# Fitting a minibinder to RimM

The site on ribosome maturation factor RimM, from Clostridia, posed a mixed chemical problem. Its strands and helices offered greasy side chains to bury, but among them lay charged groups and backbone atoms that would need polar partners once water was displaced.

Target sequence: MEQFLKIGLIINTHGLKGELKVNPQTDNIDRFKKLKRVYIAGEEKQVEGCKFLNDKVVLKIQGIDGIEIANKYRNKYIEVKREDAVELPEGRYYVADIIGCKVLDEDGNYLGKVKEVIHTKNNDVYWVEGKKELLIPVLKTIVVKIDIENEEIIIKPVKTWLLE

Starting 76-residue minibinder: NKEEVLEKMKEYLTPSEQRVVLLLVRMLVRGNYYGPFDFEIAIRILYMAFGDDFPENRDEIIEIFKELFEFELKLQ

Predicted structure:
Amino acid sequence: MEQFLKIGLIINTHGLKGELKVNPQTDNIDRFKKLKRVYIAGEEKQVEGCKFLNDKVVLKIQGIDGIEIANKYRNKYIEVKREDAVELPEGRYYVADIIGCKVLDEDGNYLGKVKEVIHTKNNDVYWVEGKKELLIPVLKTIVVKIDIENEEIIIKPVKTWLLE
Amino acid sequence: NKEEVLEKMKEYLTPSEQRVVLLLVRMLVRGNYYGPFDFEIAIRILYMAFGDDFPENRDEIIEIFKELFEFELKLQ
């Protein structure tokens, strides 16, 4: 079955020529430079240009040439087919592959599933929800293993995060 | 007041960073966090999440967090 990956959320327009301001849903935003085609609301679109603005991506899409047209795309997701996804460097992951992963600690306690990936400037944060909630800073000292194939993430027990 | 704190938050924090702060405040107020969780642990998570930006604006961000926490407690 062909799979689509959400790689960004259109949050606003940018400029007067119909550019779209995008909140990235991936931890490697440089991949946006290589995109040729994307899907928005199930429709294939051709990417004409890409630039970066702080922690956001600005895309120019063929056929979206003014503010009025661009406004119609606010709150829509930008998706790619998995076959068009650029291979990520080791240790980088698509948001679509992280969302829904089971989270356990090294002691075998089940903590919940990832509900949201929050991309900050420096470190990603996973919001995990089960019977209780947890925010996981994605650091090598906290995250032991990310196994996308088995949809499983192993972390250090929370009580150890503040220790040497 | 709360509106002044929220405006200060926008001045110092990106929307993503604001999201992290608001989630931590909510978890502290509700007591629904997995494992030991108190104000000190919440601040440590902010350090770990924000990295280099946190030391530069540390006192302001911690004050915003404290004020939001106090406002949310009063609404209980």

Every structure and binding effect described here was computed, not measured. Residues numbered above 100 belong to the target, and the rest to the binder. Each trial mutated the best design so far, called the reference.

## Trial 1

The mutations were V to S at position 20, L to F at 23 and N to E at 32. Predicted binding by this variant trailed the reference badly. V20 had rested on I118 and V125, L23 on W127 and L135, and N32 had shared a backbone hydrogen bond with E133. The variant could not be placed reliably, leaving its contacts unknown.

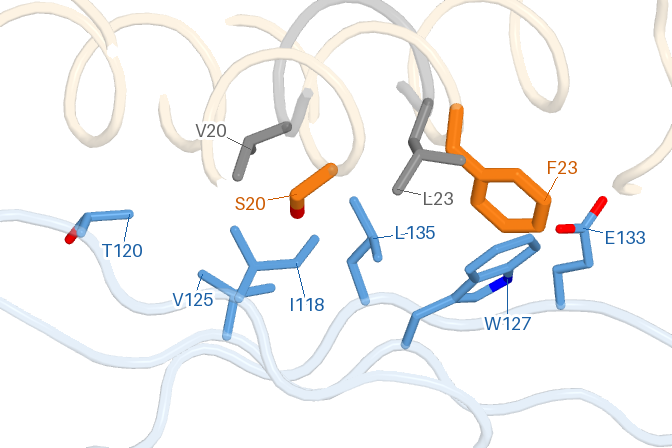
L to F at 23 and V to S at 20, overlaid on the earlier pose, with old side chains gray, new ones orange and target residues including I118, W127 and L135 blue. Each close-up shows one of several predicted models, with close polar atoms joined by dashes; the text counts only contacts that most of the models share.

## Trial 2

With E to L at position 17, Y to F at 34 and P to L at 36, predicted affinity dropped steeply. L17 settled against T120, while L36 had no lasting contact. F34 kept L111 and added K132 and L134, but lost its backbone hydrogen bond to E133, and Y33 lost its bond to L135. Extra greasy contact apparently could not replace the loop's hydrogen bonds.

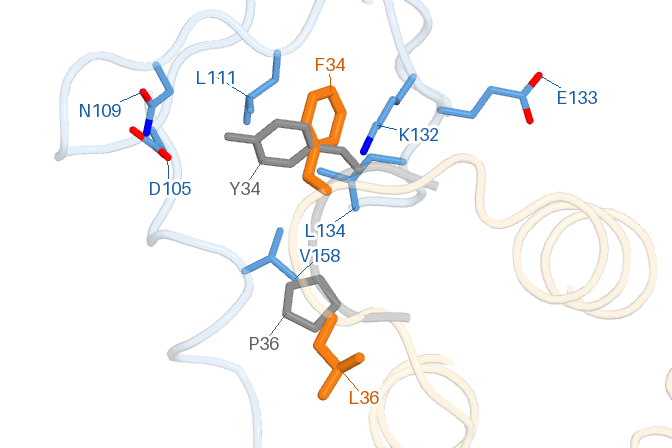
Y to F at 34 and P to L at 36, near L111, K132, L134 and V158.

## Trial 3

Carrying I to G at position 41 and R to N at 44, the design was predicted to bind more strongly than the reference, and replaced it. Both original side chains, on the binder's third helix, had leaned on L162. G41 made no lasting contact and N44 only grazed it. Smaller residues may have eased crowding, but the contacts alone did not explain the gain.

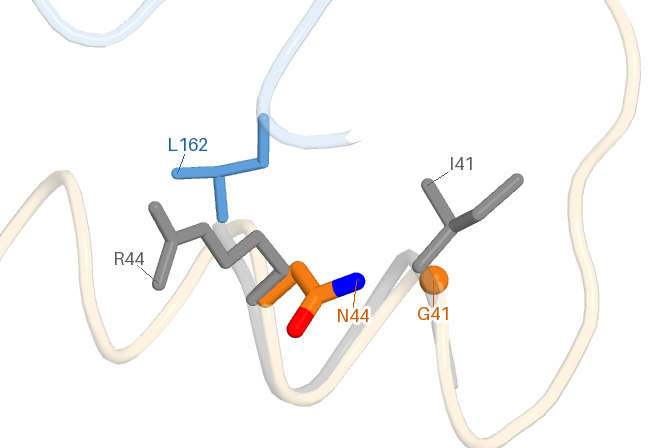
I to G at 41 and R to N at 44, beside L162.

## Trial 4

It seemed from the model that D to T at position 38, E to N at 40 and D to P at 52 left affinity higher, and all three were carried forward. None of the old residues had held the target. Now T38 lay against E164, N40 brushed it and P52 met N122. Y33 and I45 also reached L162, though I45 left W161. Removing negative charge near the acidic E164 plausibly helped, but no mutation was tested alone.

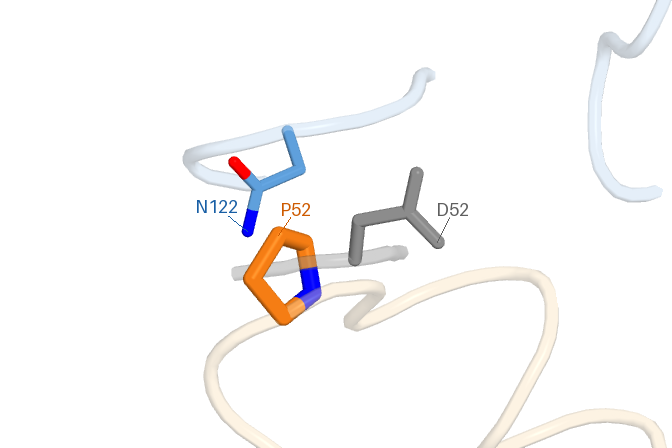
D to P at 52, beside N122.

## Trial 5

For Y to Q at position 33 and Y to N at 34, the model expected binding to fall sharply. Y33 had covered L134 and L162 and hydrogen-bonded to the L135 backbone, while Y34 had touched L111, K132 and V158. Q33 lost its hold, N34 merely skimmed K132, and the loop's backbone bonds to E133 vanished. Small amides probably could not substitute for broad rings.

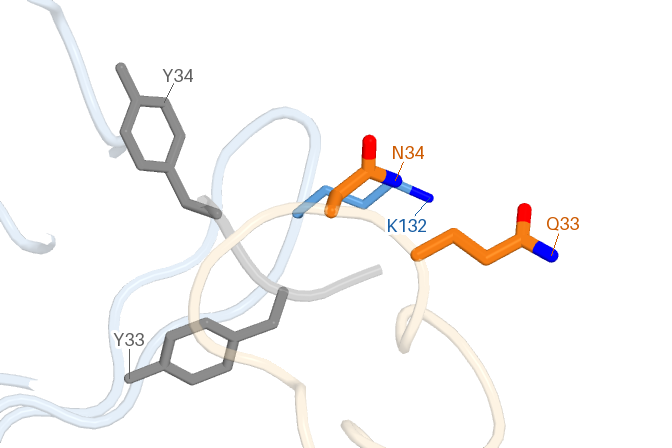
Y to Q at 33 and Y to N at 34 near K132, with the old binder overlaid on the new pose.

## Trial 6

Judged against the reference, L to I at position 24, M to I at 27 and G to M at 31 greatly diminished predicted binding. L24 had touched L135, M27 had spanned W127, E133 and L135, and G31 had just reached K132. No dependable pose emerged to show what had changed.

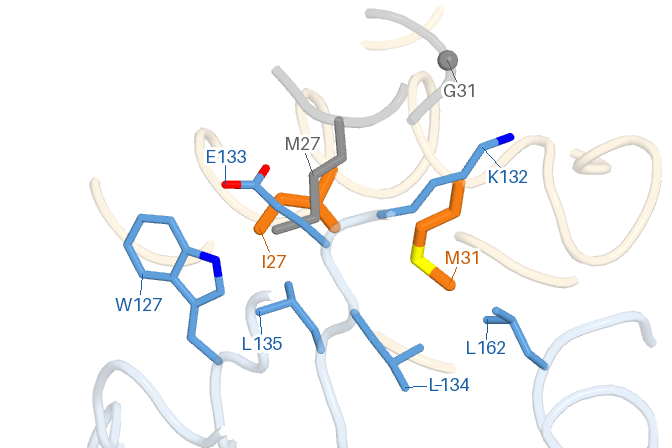
M to I at 27 and G to M at 31, near W127, K132, E133 and L135.

## Trial 7

This variant combined Y to K at position 33, F to I at 37 and F to L at 50, and its computed binding lagged behind the reference. K33 kept none of the tyrosine's contacts, and both loop backbone bonds to E133 disappeared. I37 no longer grazed L162, while L50 retained its backbone bond to N122 but left T120. The loop again seemed to depend on Y33.

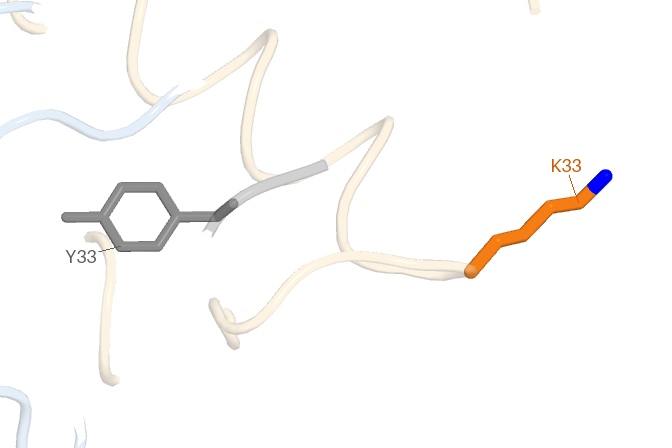
Y to K at 33, with the old binder overlaid on the new pose.

## Trial 8

When L to I at position 24, G to M at 31 and I to V at 62 were made, modelled affinity plunged. No trustworthy pose was found, even with M27 intact. I62 had been outside the interface, so suspicion fell on the pair shared with trial 6. The loop may have needed glycine's flexibility.

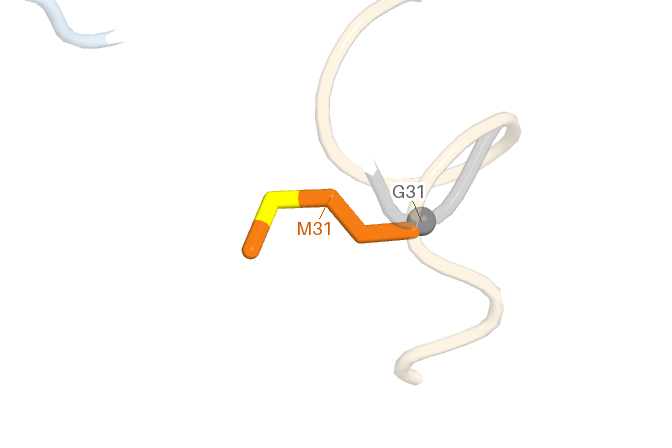
G to M at 31, overlaid on the earlier pose.

## Trial 9

Carrying M to I at position 27 and F to L at 71, the design was probably a weaker binder than the reference, by prediction. I27 kept E133 and L135 but lost W127, perhaps lacking methionine's reach. Position 71 stayed clear of the target, though an effect on the fold remained possible.

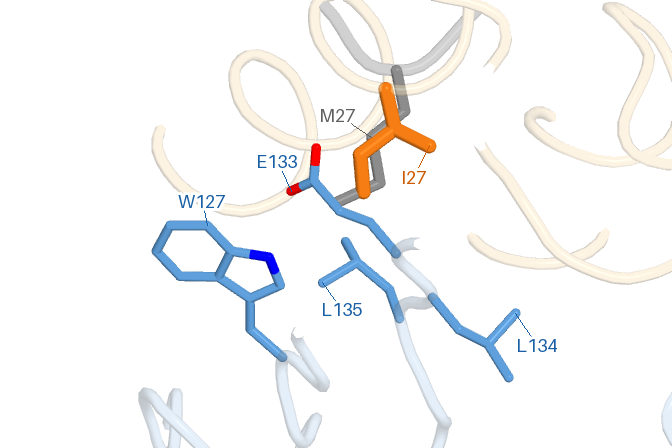
M to I at 27, near W127, E133 and L135.

## Trial 10

It appeared that E to K at position 11 and L to I at 24 left predicted affinity lower. Position 11 remained unengaged, and I24 still touched L135. Y34 gained a hydrogen bond to the L111 backbone but left V158, while Y33 lost L162 and its bond to L135. Isoleucine's branching near the backbone may have shifted the neighbouring loop.

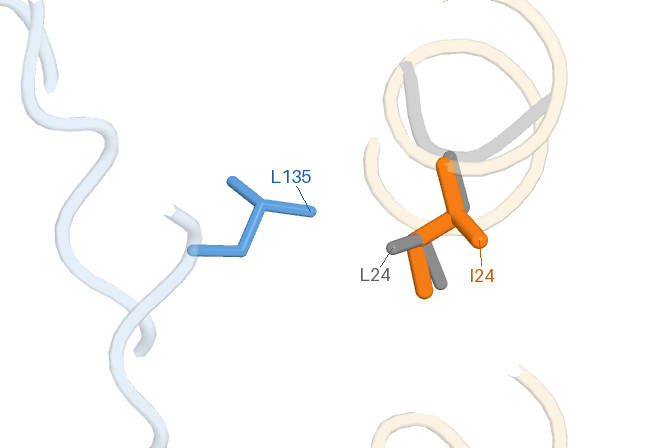
L to I at 24, beside L135.

## Trial 11

For L to F at position 23 and M to H at 27, the model expected binding to fall. F23 kept W127 and L135 and added E133. H27 hydrogen-bonded to E133 but gave up W127 and L135, and R26 also left W127. The polar gain probably did not repay the lost packing.

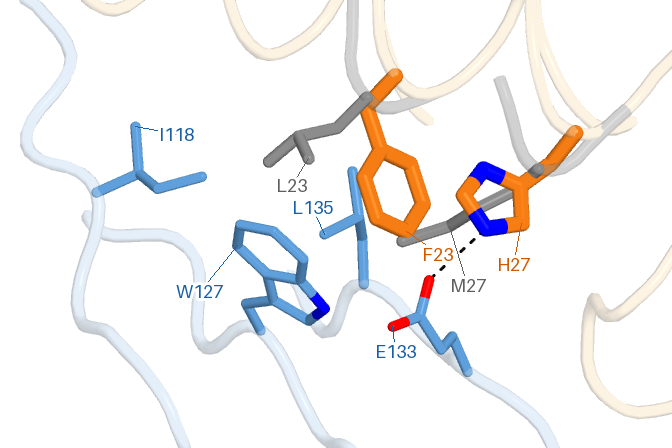
L to F at 23 and M to H at 27, near W127, E133 and L135.

## Trial 12

Against the reference, L to M at position 24, R to K at 26 and D to N at 53 reduced computed binding. M24 still met L135. The shorter K26 lost both W127 and the salt bridge to E133, while neutral N53 surrendered the bridge to K121 and only brushed N122. The broken charge pairs were the likeliest cost.

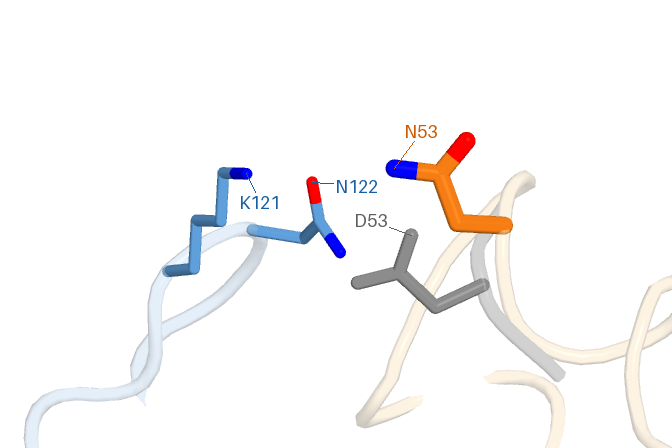
D to N at 53, near K121 and N122.

## Trial 13

With Y to F at position 33, Y to K at 34 and F to E at 37, predicted binding fell far short of the reference. F33, lacking the hydroxyl to bond with L135, only grazed E133. K34 kept just L111, and E37 had no stable contact. A ring at 33 was not enough in this combination.

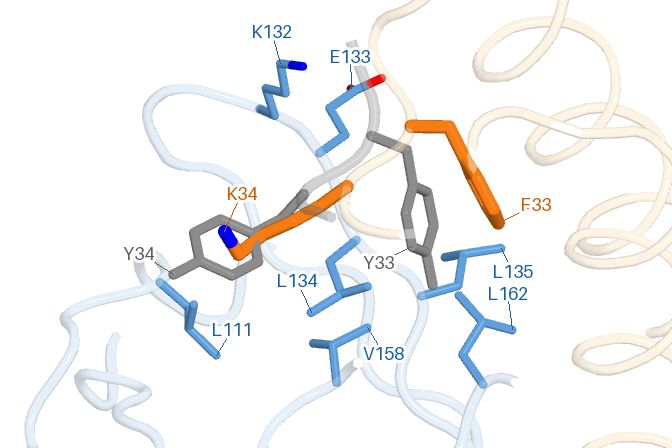
Y to F at 33 and Y to K at 34, near L111, E133, L134 and L135.

## Trial 14

When V to I at position 20 and G to Y at 41 were introduced, predicted affinity slipped. I20 added V125 to I118, and Y41 lay against V158 and L162, bonding to the V158 backbone. However, M27 lost W127, and Y33 lost L162 and its L135 bond. The added bulk may have displaced more valuable contacts.

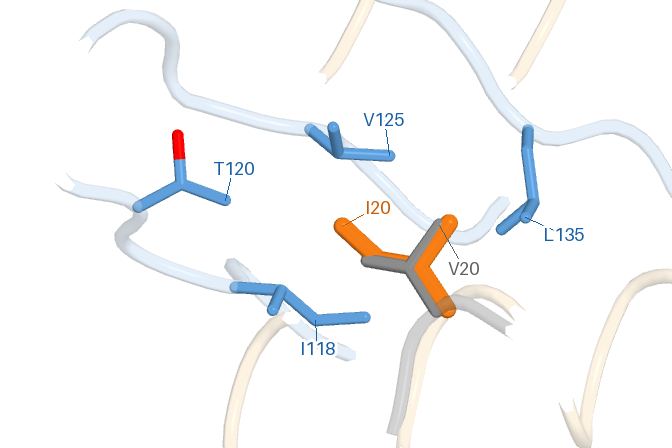
V to I at 20, near I118, T120, V125 and L135.

## Trial 15

Carrying V to G at position 20, L to F at 23 and L to I at 24, the design was expected to bind much more weakly. These residues had covered I118, W127 and L135. Their replacements yielded no credible pose, and glycine may have both left a gap and loosened the helix.

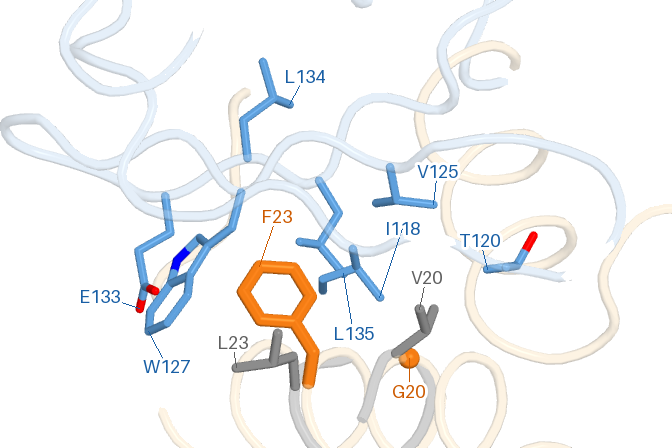
V to G at 20 and L to F at 23, overlaid on the earlier pose near I118, W127 and L135.

## Trial 16

It seemed that V to W at position 20 and D to E at 53 left modelled affinity far lower. V20 had fitted against I118 and D53 had paired with K121, but the new pose was too uncertain to read. Since glutamate preserved the charge, tryptophan's bulk was the likelier obstacle.

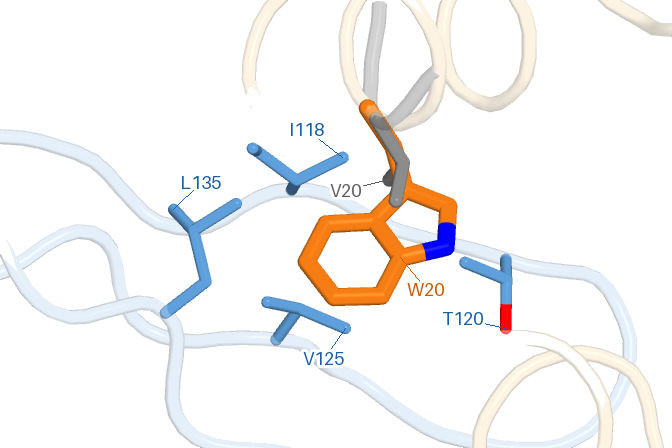
V to W at 20, near I118, T120, V125 and L135.

## What the target wants

The best design came from trial 4, carrying T38, N40, G41, N44 and P52: NKEEVLEKMKEYLTPSEQRVVLLLVRMLVRGNYYGPFTFNGAINILYMAFGPDFPENRDEIIEIFKELFEFELKLQ

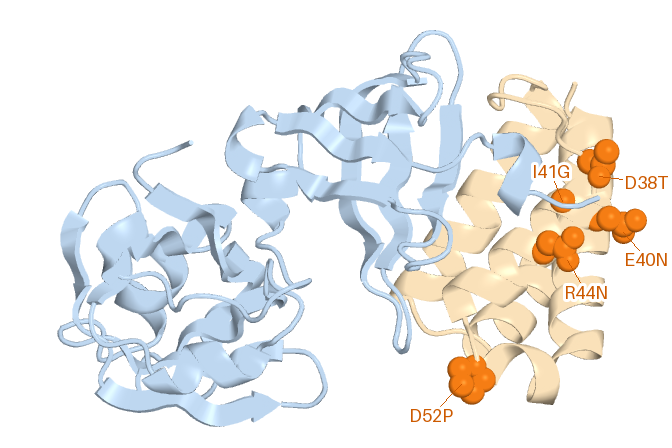
The final complex, with the target pale blue, the binder pale orange and side chains changed from the start as orange spheres.

The predictions favored a closely fitted hydrophobic helix face, with V20, L23, L24 and flexible M27 covering I118, W127 and L135. They favored tyrosines at 33 and 34, in a loop hydrogen-bonded to E133 and L135. I45 and M48 supplied greasy packing around P137, and salt bridges joined R19 to E116, R26 to E133 and D53 to K121.

The predicted gains came from smaller residues at 41 and 44 and uncharged ones at 38, 40 and 52. Because mutations came in groups, individual preferences remained inferences. Still, the predictions argued against resizing position 20, placing isoleucine at 24 or 27, adding bulk at 31 or 41, replacing either loop tyrosine, or breaking the salt bridges.